The chemical problem at this site is how to cover a patch of nonpolar side chains, spread over helices, a short strand and a loop, while accommodating the charged residues and exposed backbone among them. Burying nonpolar surface generally pays, but a polar group that loses its water needs a new partner. The target is the excisionase DUF1233 from Betaproteobacteria, possibly just one domain of it, and the binder is a 120-residue nanobody.

Target sequence: MDDIVTLPVKWVRADAYCRLTGEPMEAVLKRAQDGIWAAGKHYKRTGPRTLWINLIEATKWVDQQPHVESSFPRGSKSGSGNTAAA

Starting nanobody: QVQLVESGGGMVQPGGSLRLSCAASGFTGRVSYESWVRRAPGKGPEWVSVINVKRGATSYADSVEGRFTISRDNAKNTLYLQMNSLKPEDTALYYCARLVSSRGEVTLYWGQGTQVTVSS

The two are predicted to dock like this:
Amino acid sequence: MDDIVTLPVKWVRADAYCRLTGEPMEAVLKRAQDGIWAAGKHYKRTGPRTLWINLIEATKWVDQQPHVESSFPRGSKSGSGNTAAA
Amino acid sequence: QVQLVESGGGMVQPGGSLRLSCAASGFTGRVSYESWVRRAPGKGPEWVSVINVKRGATSYADSVEGRFTISRDNAKNTLYLQMNSLKPEDTALYYCARLVSSRGEVTLYWGQGTQVTVSS
């Protein structure tokens, strides 16, 4: 485990993660705040403004999220996109 | 068999340039990231640069930003690191690394490295 934990490609600064993925920082912070991402697994803090993201675990998490297909903005009244809903 | 093979290392004088290559073969999963990592004598590994393969977005360590450029040739499945304005501090064994998603797993692969020596 020590070699994987010490490999710098595993842990990136949160701002680098956002540049690499296109995700906004607020989404990353909310996952941590809401417990969707776990401390020590998906992220860690080494200081008040020093947040690190585990690229391996973050990538696994994204790969596990269902693809959401939507033709319309959230809250749209169009029924054509929801014909398969129950 | 998956394989990453680094090449292009050598000896140069300070201020010189080198271009490292990393040829990849045998991979079947989705490549998320590729990166360069270096290990100087007596030190632990230091991340140098990373590219998001799908997006093309890049990031660099502060110590190399402005001097090094990461890039890919998708047709040749080859990663590059253009190193300019080399300093003695850049002397290290340079590894390429690849983060691959397959069957719900994410695995980090790395090669044997290529030596870069900048002598003053």

All structures and binding effects here are computed predictions, not measurements. Numbering is sequential along each chain and follows no antibody scheme. Mutations are always in the binder, and each trial is built on and compared with the current lead, meaning the best design so far.

Trial 1 is A57E, in CDR2. Should it be adopted, the target is predicted to be held far more weakly. Binder A57 rests against target L20, and with glutamate there the model finds no reliable way to dock the nanobody. A likely reason is that a larger, charged side chain is a poor neighbor for leucine. The starting design remains the current lead.

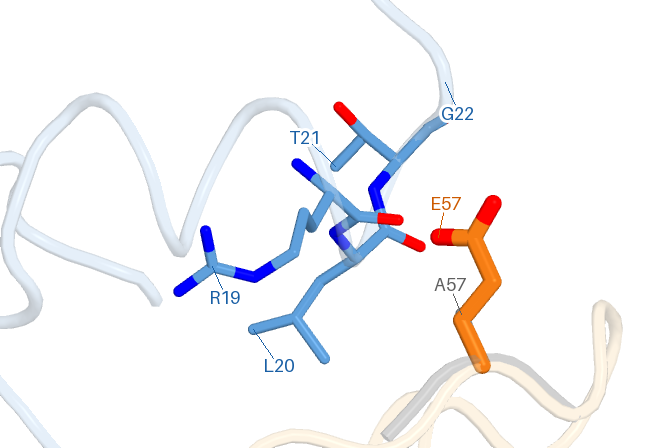
A57E laid onto the earlier design's pose, with the old side chain gray, the new one orange, and target R19, L20, T21 and G22 blue. These views use one predicted model apiece and draw its polar contacts as dashes; the text counts only contacts that most of the models share.

Trial 2 is R30K, in CDR1. Put simply, the binder is expected to stick about as before. Binder R30 forms a salt bridge with target D63, whereas the lysine finds no lasting partner. That suggests the bridge contributes little, as is common when water competes for both charges. The mutation is not kept.

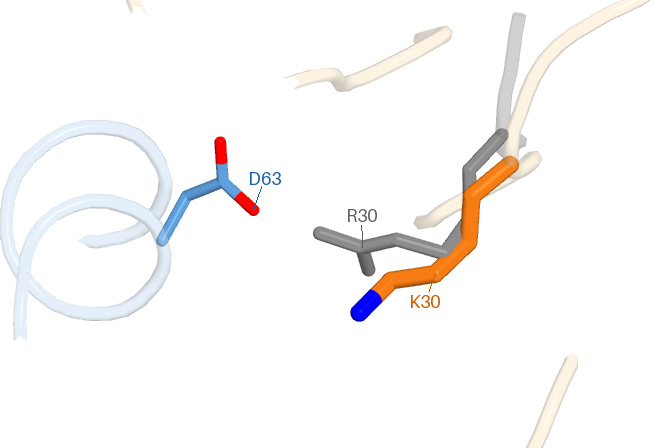
R30K, shown with target D63.

Trial 3 evaluates N52T, in CDR2, which hurts predicted binding. Binder N52 hydrogen bonds to the backbone of target L20 and also lies against that residue, while the threonine variant has no dependable bound structure. Threonine can form hydrogen bonds too, but it is shorter and branches close to the main chain, so it may not reach the same partner. N52 stays.

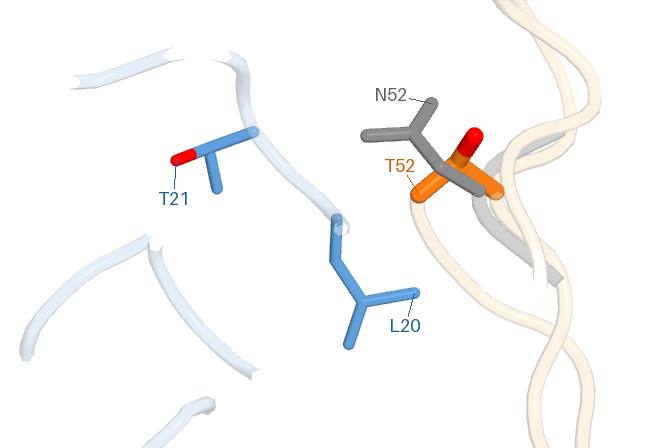
N52T, shown with target L20 and T21.

Trial 4 combines N52I/R55Y/L108V, and the computed call is strongly unfavorable. In the current lead, N52 and R55 of CDR2 both hydrogen bond to the backbone of target L20, and L108 of CDR3 sits against target L7 and V9. The variant cannot be placed with confidence. Losing the backbone bonds or shortening the leucine could each matter, and this trial cannot separate them. All three mutations are dropped.

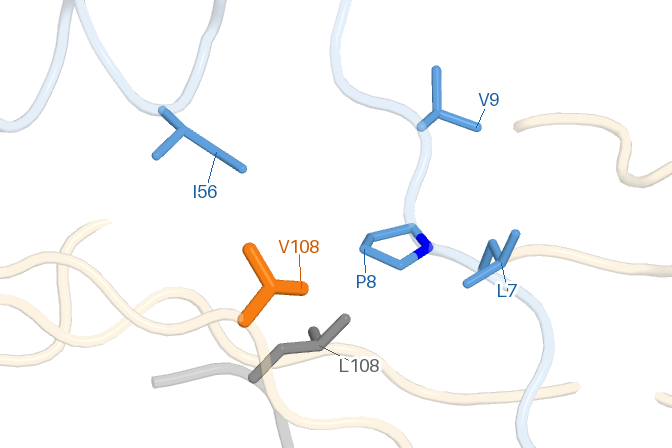
L108V, shown with target L7, P8, V9 and I56.

Trial 5 is S59W, in CDR2. Its status: predicted affinity improved over the current lead. The serine touches only target L20, while tryptophan spreads across target A16, R19 and L20. Its broad ring plausibly covers more of this helix, where even arginine offers a nonpolar stalk.

Elsewhere, binder W47 gains contact with target V12 and binder L99 with target T59, while binder P45 and N52 lose their packing against target P8 and L20, respectively. S59W is carried forward.

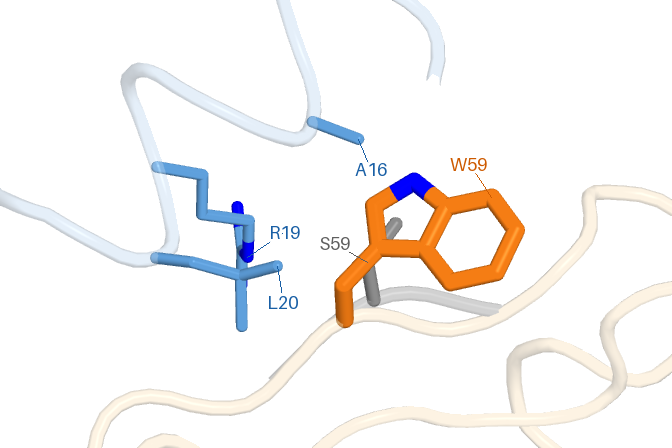
S59W, shown with target A16, R19 and L20.

Trial 6 tries R30K on this new background. Should it be adopted, the target is expected to be held about equally tightly. This time the lysine keeps the salt bridge to target D63. Since the mutation is neutral both with and without the bridge, that pairing looks like a minor part of the interface. The current lead keeps R30.

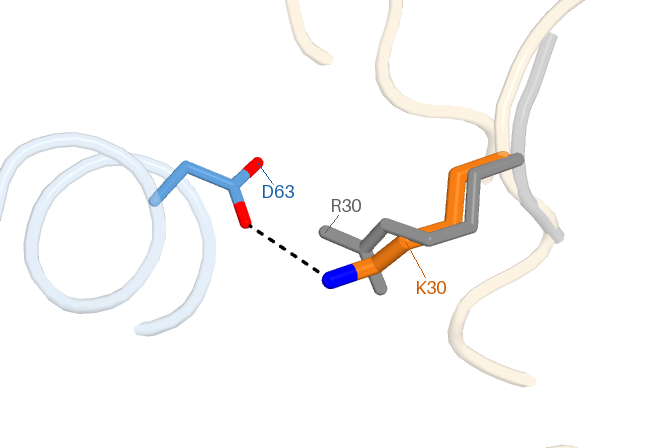
R30K, drawn alongside target D63.

Trial 7 is V106N, in CDR3. In short, the modelled binder sticks far less tightly. Binder V106 nestles against target I56, T59 and K60, and asparagine retains only the K60 contact. The two side chains are similar in size, so polarity is the likelier problem: an amide is costly to strip of water and gets little back from a nonpolar helix face. V106 stays.

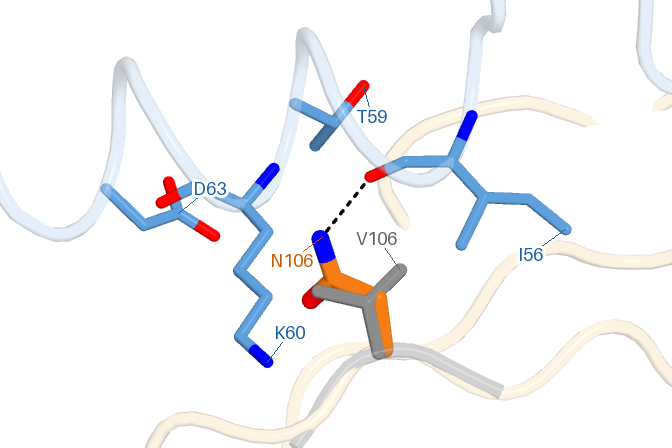
V106N, shown with target I56, T59, K60 and D63.

Trial 8 evaluates V50L, in CDR2, which helps predicted binding. Valine and leucine both lean on target L20, so the contacts alone do not explain the gain. The longer leucine may simply fill the space beside that residue more snugly. V50L joins S59W in the current lead.

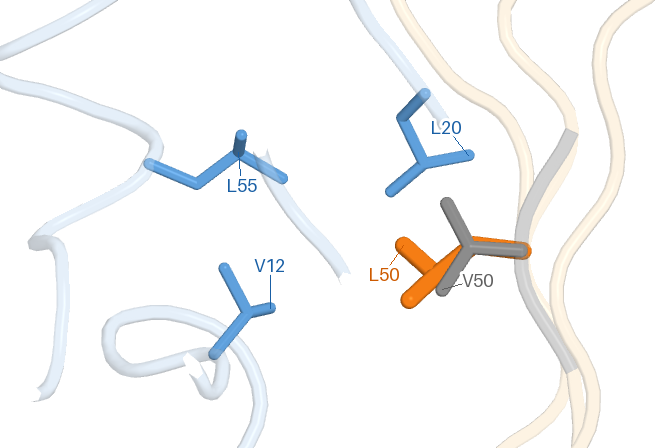
V50L, shown with target V12, L20 and L55.

Trial 9 combines Y33F/R55I/S101Y, one in each CDR, and the prediction is strongly unfavorable. Binder F33 keeps the tyrosine's contacts with target L20 and L55. Binder I55 loses the arginine's hydrogen bond to the target L20 backbone and only grazes target L20 and T21. Binder Y101 lies against target D63, where serine made a hydrogen bond.

A new salt bridge from binder E105 to target K60 does not make up the difference. Crowding an aspartate while removing its hydrogen bond partner is a plausible cost, but no single mutation can be blamed here. None is kept.

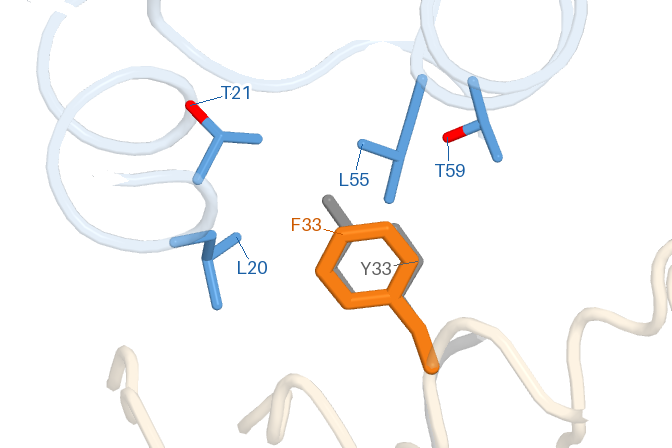
Y33F, shown with target L20, T21, L55 and T59.

Trial 10 is Y33F alone. Its status: predicted affinity about level with the current lead. The ring still meets target L20 and L55. Binder L108 gains contact with target I56, and binder T58 loses a backbone hydrogen bond to target R19. The tyrosine hydroxyl seems dispensable, which points to R55I, S101Y or the combination as the trouble in trial 9. Y33 stays.

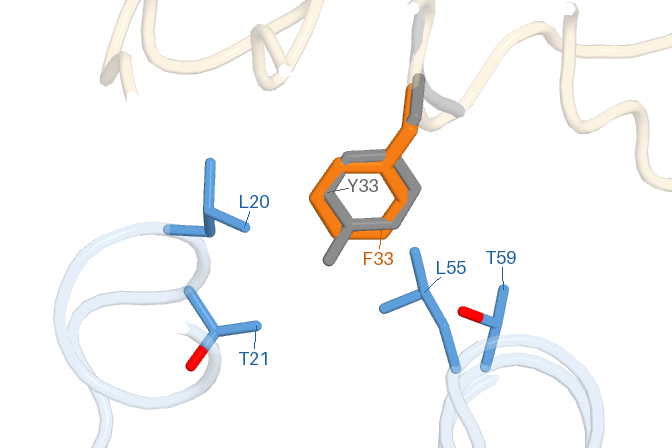
Y33F, drawn alongside target L20, T21, L55 and T59.

Trial 11 is W59P. Should it be adopted, the predicted hold on the target becomes far weaker. The tryptophan covers target A16, R19 and L20, and with proline no convincing complex emerges. Proline removes the broad ring, restricts the main chain and lacks a backbone NH, so it may disturb this part of the nanobody as well as giving up contact. It is not kept.

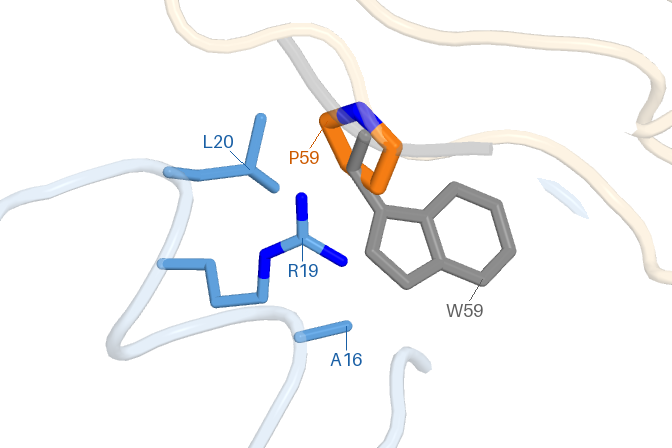
W59P, shown with target A16, R19 and L20.

Trial 12 combines S32H/R55L/L108F. Put simply, the binder is predicted to stick more tightly. In CDR1, H32 settles against target T59, which serine only brushes. Binder L55 keeps contact with target T21 but gives up the arginine's hydrogen bond to the target L20 backbone. In CDR3, F108 rests on target I56, whereas the leucine by now only skims target V9 and I56.

Larger side chains closing loose gaps would explain the gain, though the credit here belongs to the set. All three enter the current lead, alongside V50L and S59W.

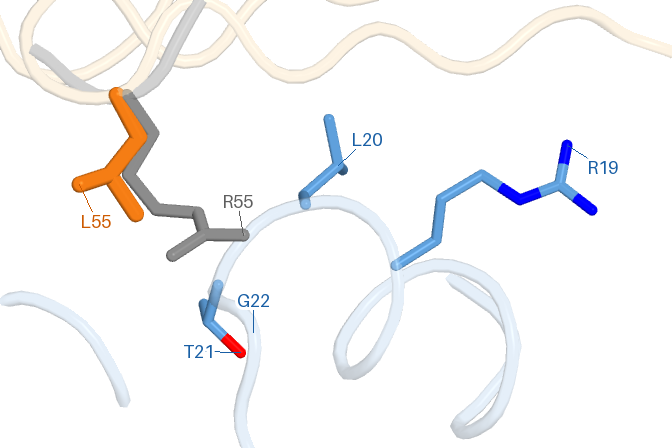
R55L, shown with target R19, L20, T21 and G22.

Trial 13 evaluates N52I alone, which badly hurts predicted binding. Binder N52 hydrogen bonds to the backbone of target L20, which an isoleucine side chain cannot do, and the variant yields no trustworthy binding arrangement. Together with N52T, this suggests that the position needs a polar group with asparagine's reach and shape. N52I may also have been enough to cause the loss in trial 4, although the background differs. N52 stays.

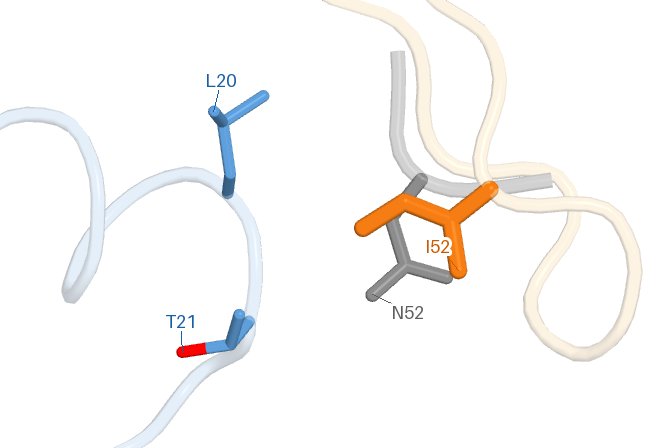
N52I, shown with target L20 and T21.

Trial 14 is W59Q, and the computed call is unfavorable. Glutamine reaches target A16 and L20, just as tryptophan does in the current lead, while binder V37 loses contact with target V9. Touching the same residues need not mean covering them equally well, and a slim, polar side chain probably buries less of them than a rigid ring. W59 stays.

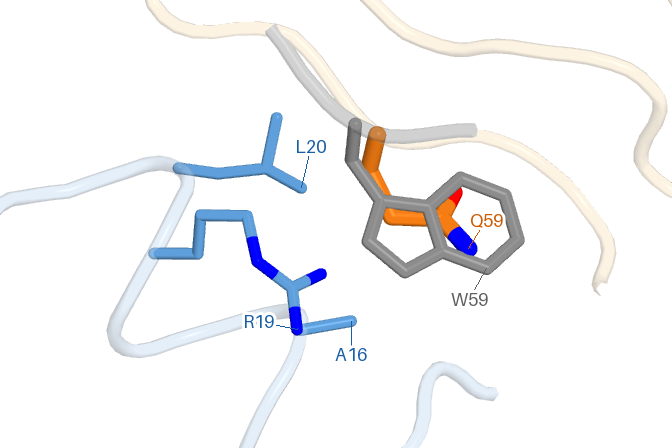
W59Q, shown with target A16, R19 and L20.

Trial 15 is the reversion L55R. Its status: predicted affinity essentially retained. Arginine keeps the contact with target T21 and adds hydrogen bonds to the backbone of target R19, L20 and T21. The cost of desolvating and ordering a long, charged side chain may cancel what those bonds provide. The tie also suggests that the gain in trial 12 comes from S32H, L108F or both. The current lead keeps its leucine.

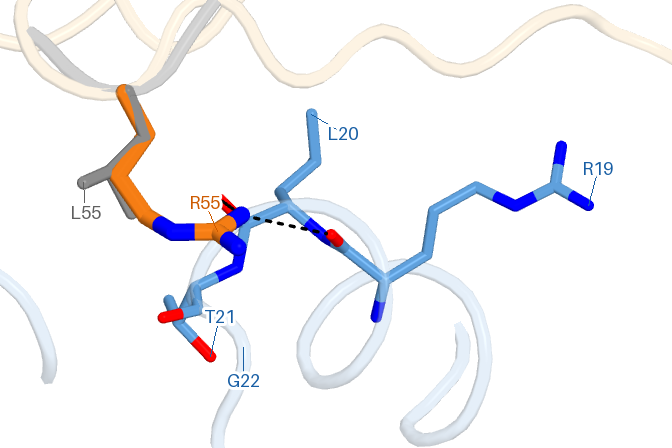
L55R, shown with target R19, L20, T21 and G22.

Trial 16 is the reversion W59S. Should it be adopted, the target is expected to be held more weakly. Serine still touches target L20 but no longer reaches target A16. This mirrors trial 5 and supports the idea that broad coverage of the helix still matters after the intervening mutations. W59 stays.

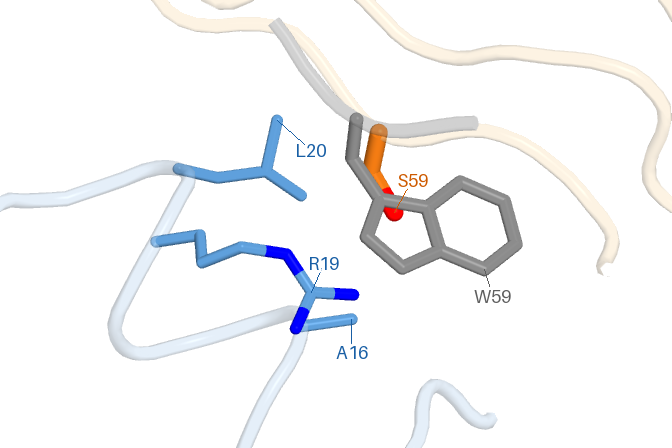
W59S, shown with target A16, R19 and L20.

Trial 17 is T58S, in CDR2. In short, the modelled binder sticks much as before. Binder T58 makes only glancing contact with target R19 and L20, and S58 forms a backbone hydrogen bond to target R19. A similar bond disappears without penalty in trial 10, so it probably carries little weight. The mutation is not kept.

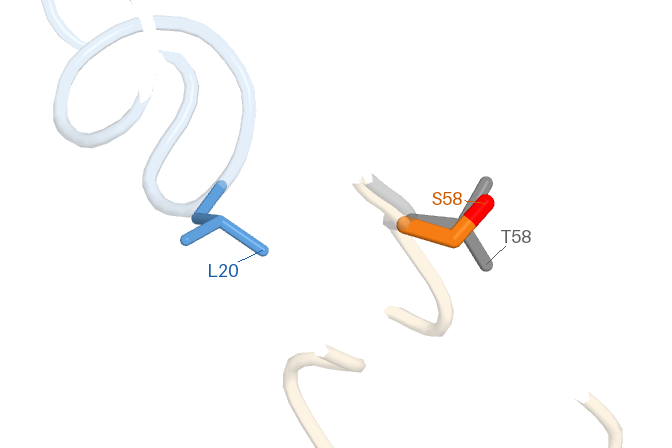
T58S, shown with target L20.

Trial 18 evaluates Y33W/I51T/W59Y, which hurts predicted binding. Binder W33 keeps target L20 and L55, adds contact with target T21 and hydrogen bonds to target T59. Binder I51 hardly reaches target L20, and T51 has no persistent contact. Binder Y59 meets target A16 and L20, as the tryptophan does.

Elsewhere, binder L50 gains target L55, but binder V106 loses target I56 and binder W110 loses target V9. A bulkier ring at 33 might shift the fit, threonine at 51 might loosen the nanobody's own packing, or the smaller ring at 59 might cover less. These causes cannot be told apart, and the set is dropped.

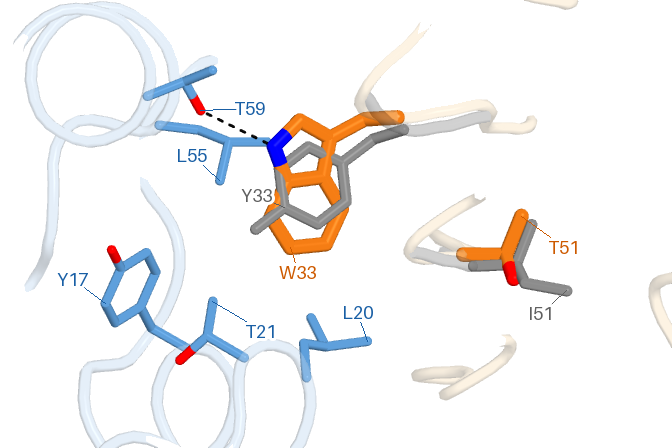
Y33W and I51T, shown with target Y17, L20, T21, L55 and T59.

The best design overall is the one from trial 12. It carries S32H/V50L/R55L/S59W/L108F, has a confidently modelled interface and is predicted to bind far better than the start.

Final sequence: QVQLVESGGGMVQPGGSLRLSCAASGFTGRVHYESWVRRAPGKGPEWVSLINVKLGATWYADSVEGRFTISRDNAKNTLYLQMNSLKPEDTALYYCARLVSSRGEVTFYWGQGTQVTVSS

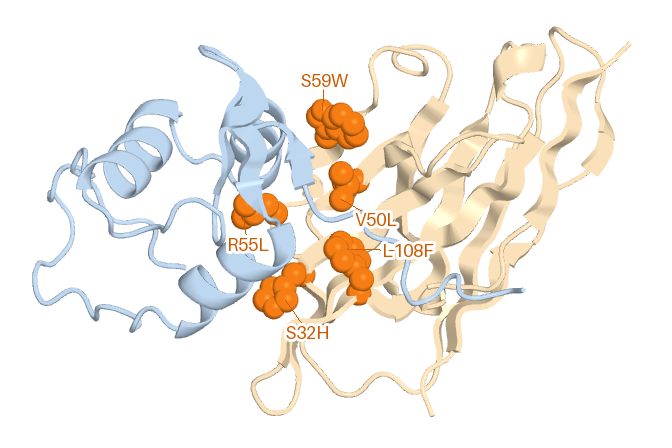
The whole final complex, with the target pale blue, the binder pale orange and the side chains that differ from the start as orange spheres.

What the predictions favor against this target is close nonpolar coverage of two helical patches, with a well-placed polar contact. Around target L20, they favor tryptophan at binder position 59, leucine over valine at 50, and asparagine at 52 to bond with the target backbone. Tyrosine and phenylalanine serve equally at 33. Around target I56 and T59, they favor a nonpolar valine at binder 106, with histidine at 32 and phenylalanine at 108 supported only as a pair. Binder L99 also covers that patch, and framework V37, P45, W47 and W110 gather around target V9, though none of these is tested by mutation.

The predictions are largely indifferent to arginine versus lysine at binder 30, leucine versus arginine at 55, and threonine versus serine at 58, so an extra hydrogen bond or salt bridge is not automatically a gain. They disfavor glutamate in place of the small A57, asparagine at 106, threonine or isoleucine at 52, and serine, glutamine or especially proline at 59. Keeping binder S101 as a small partner for target D63 is the cautious choice, since its replacement is seen only in combination.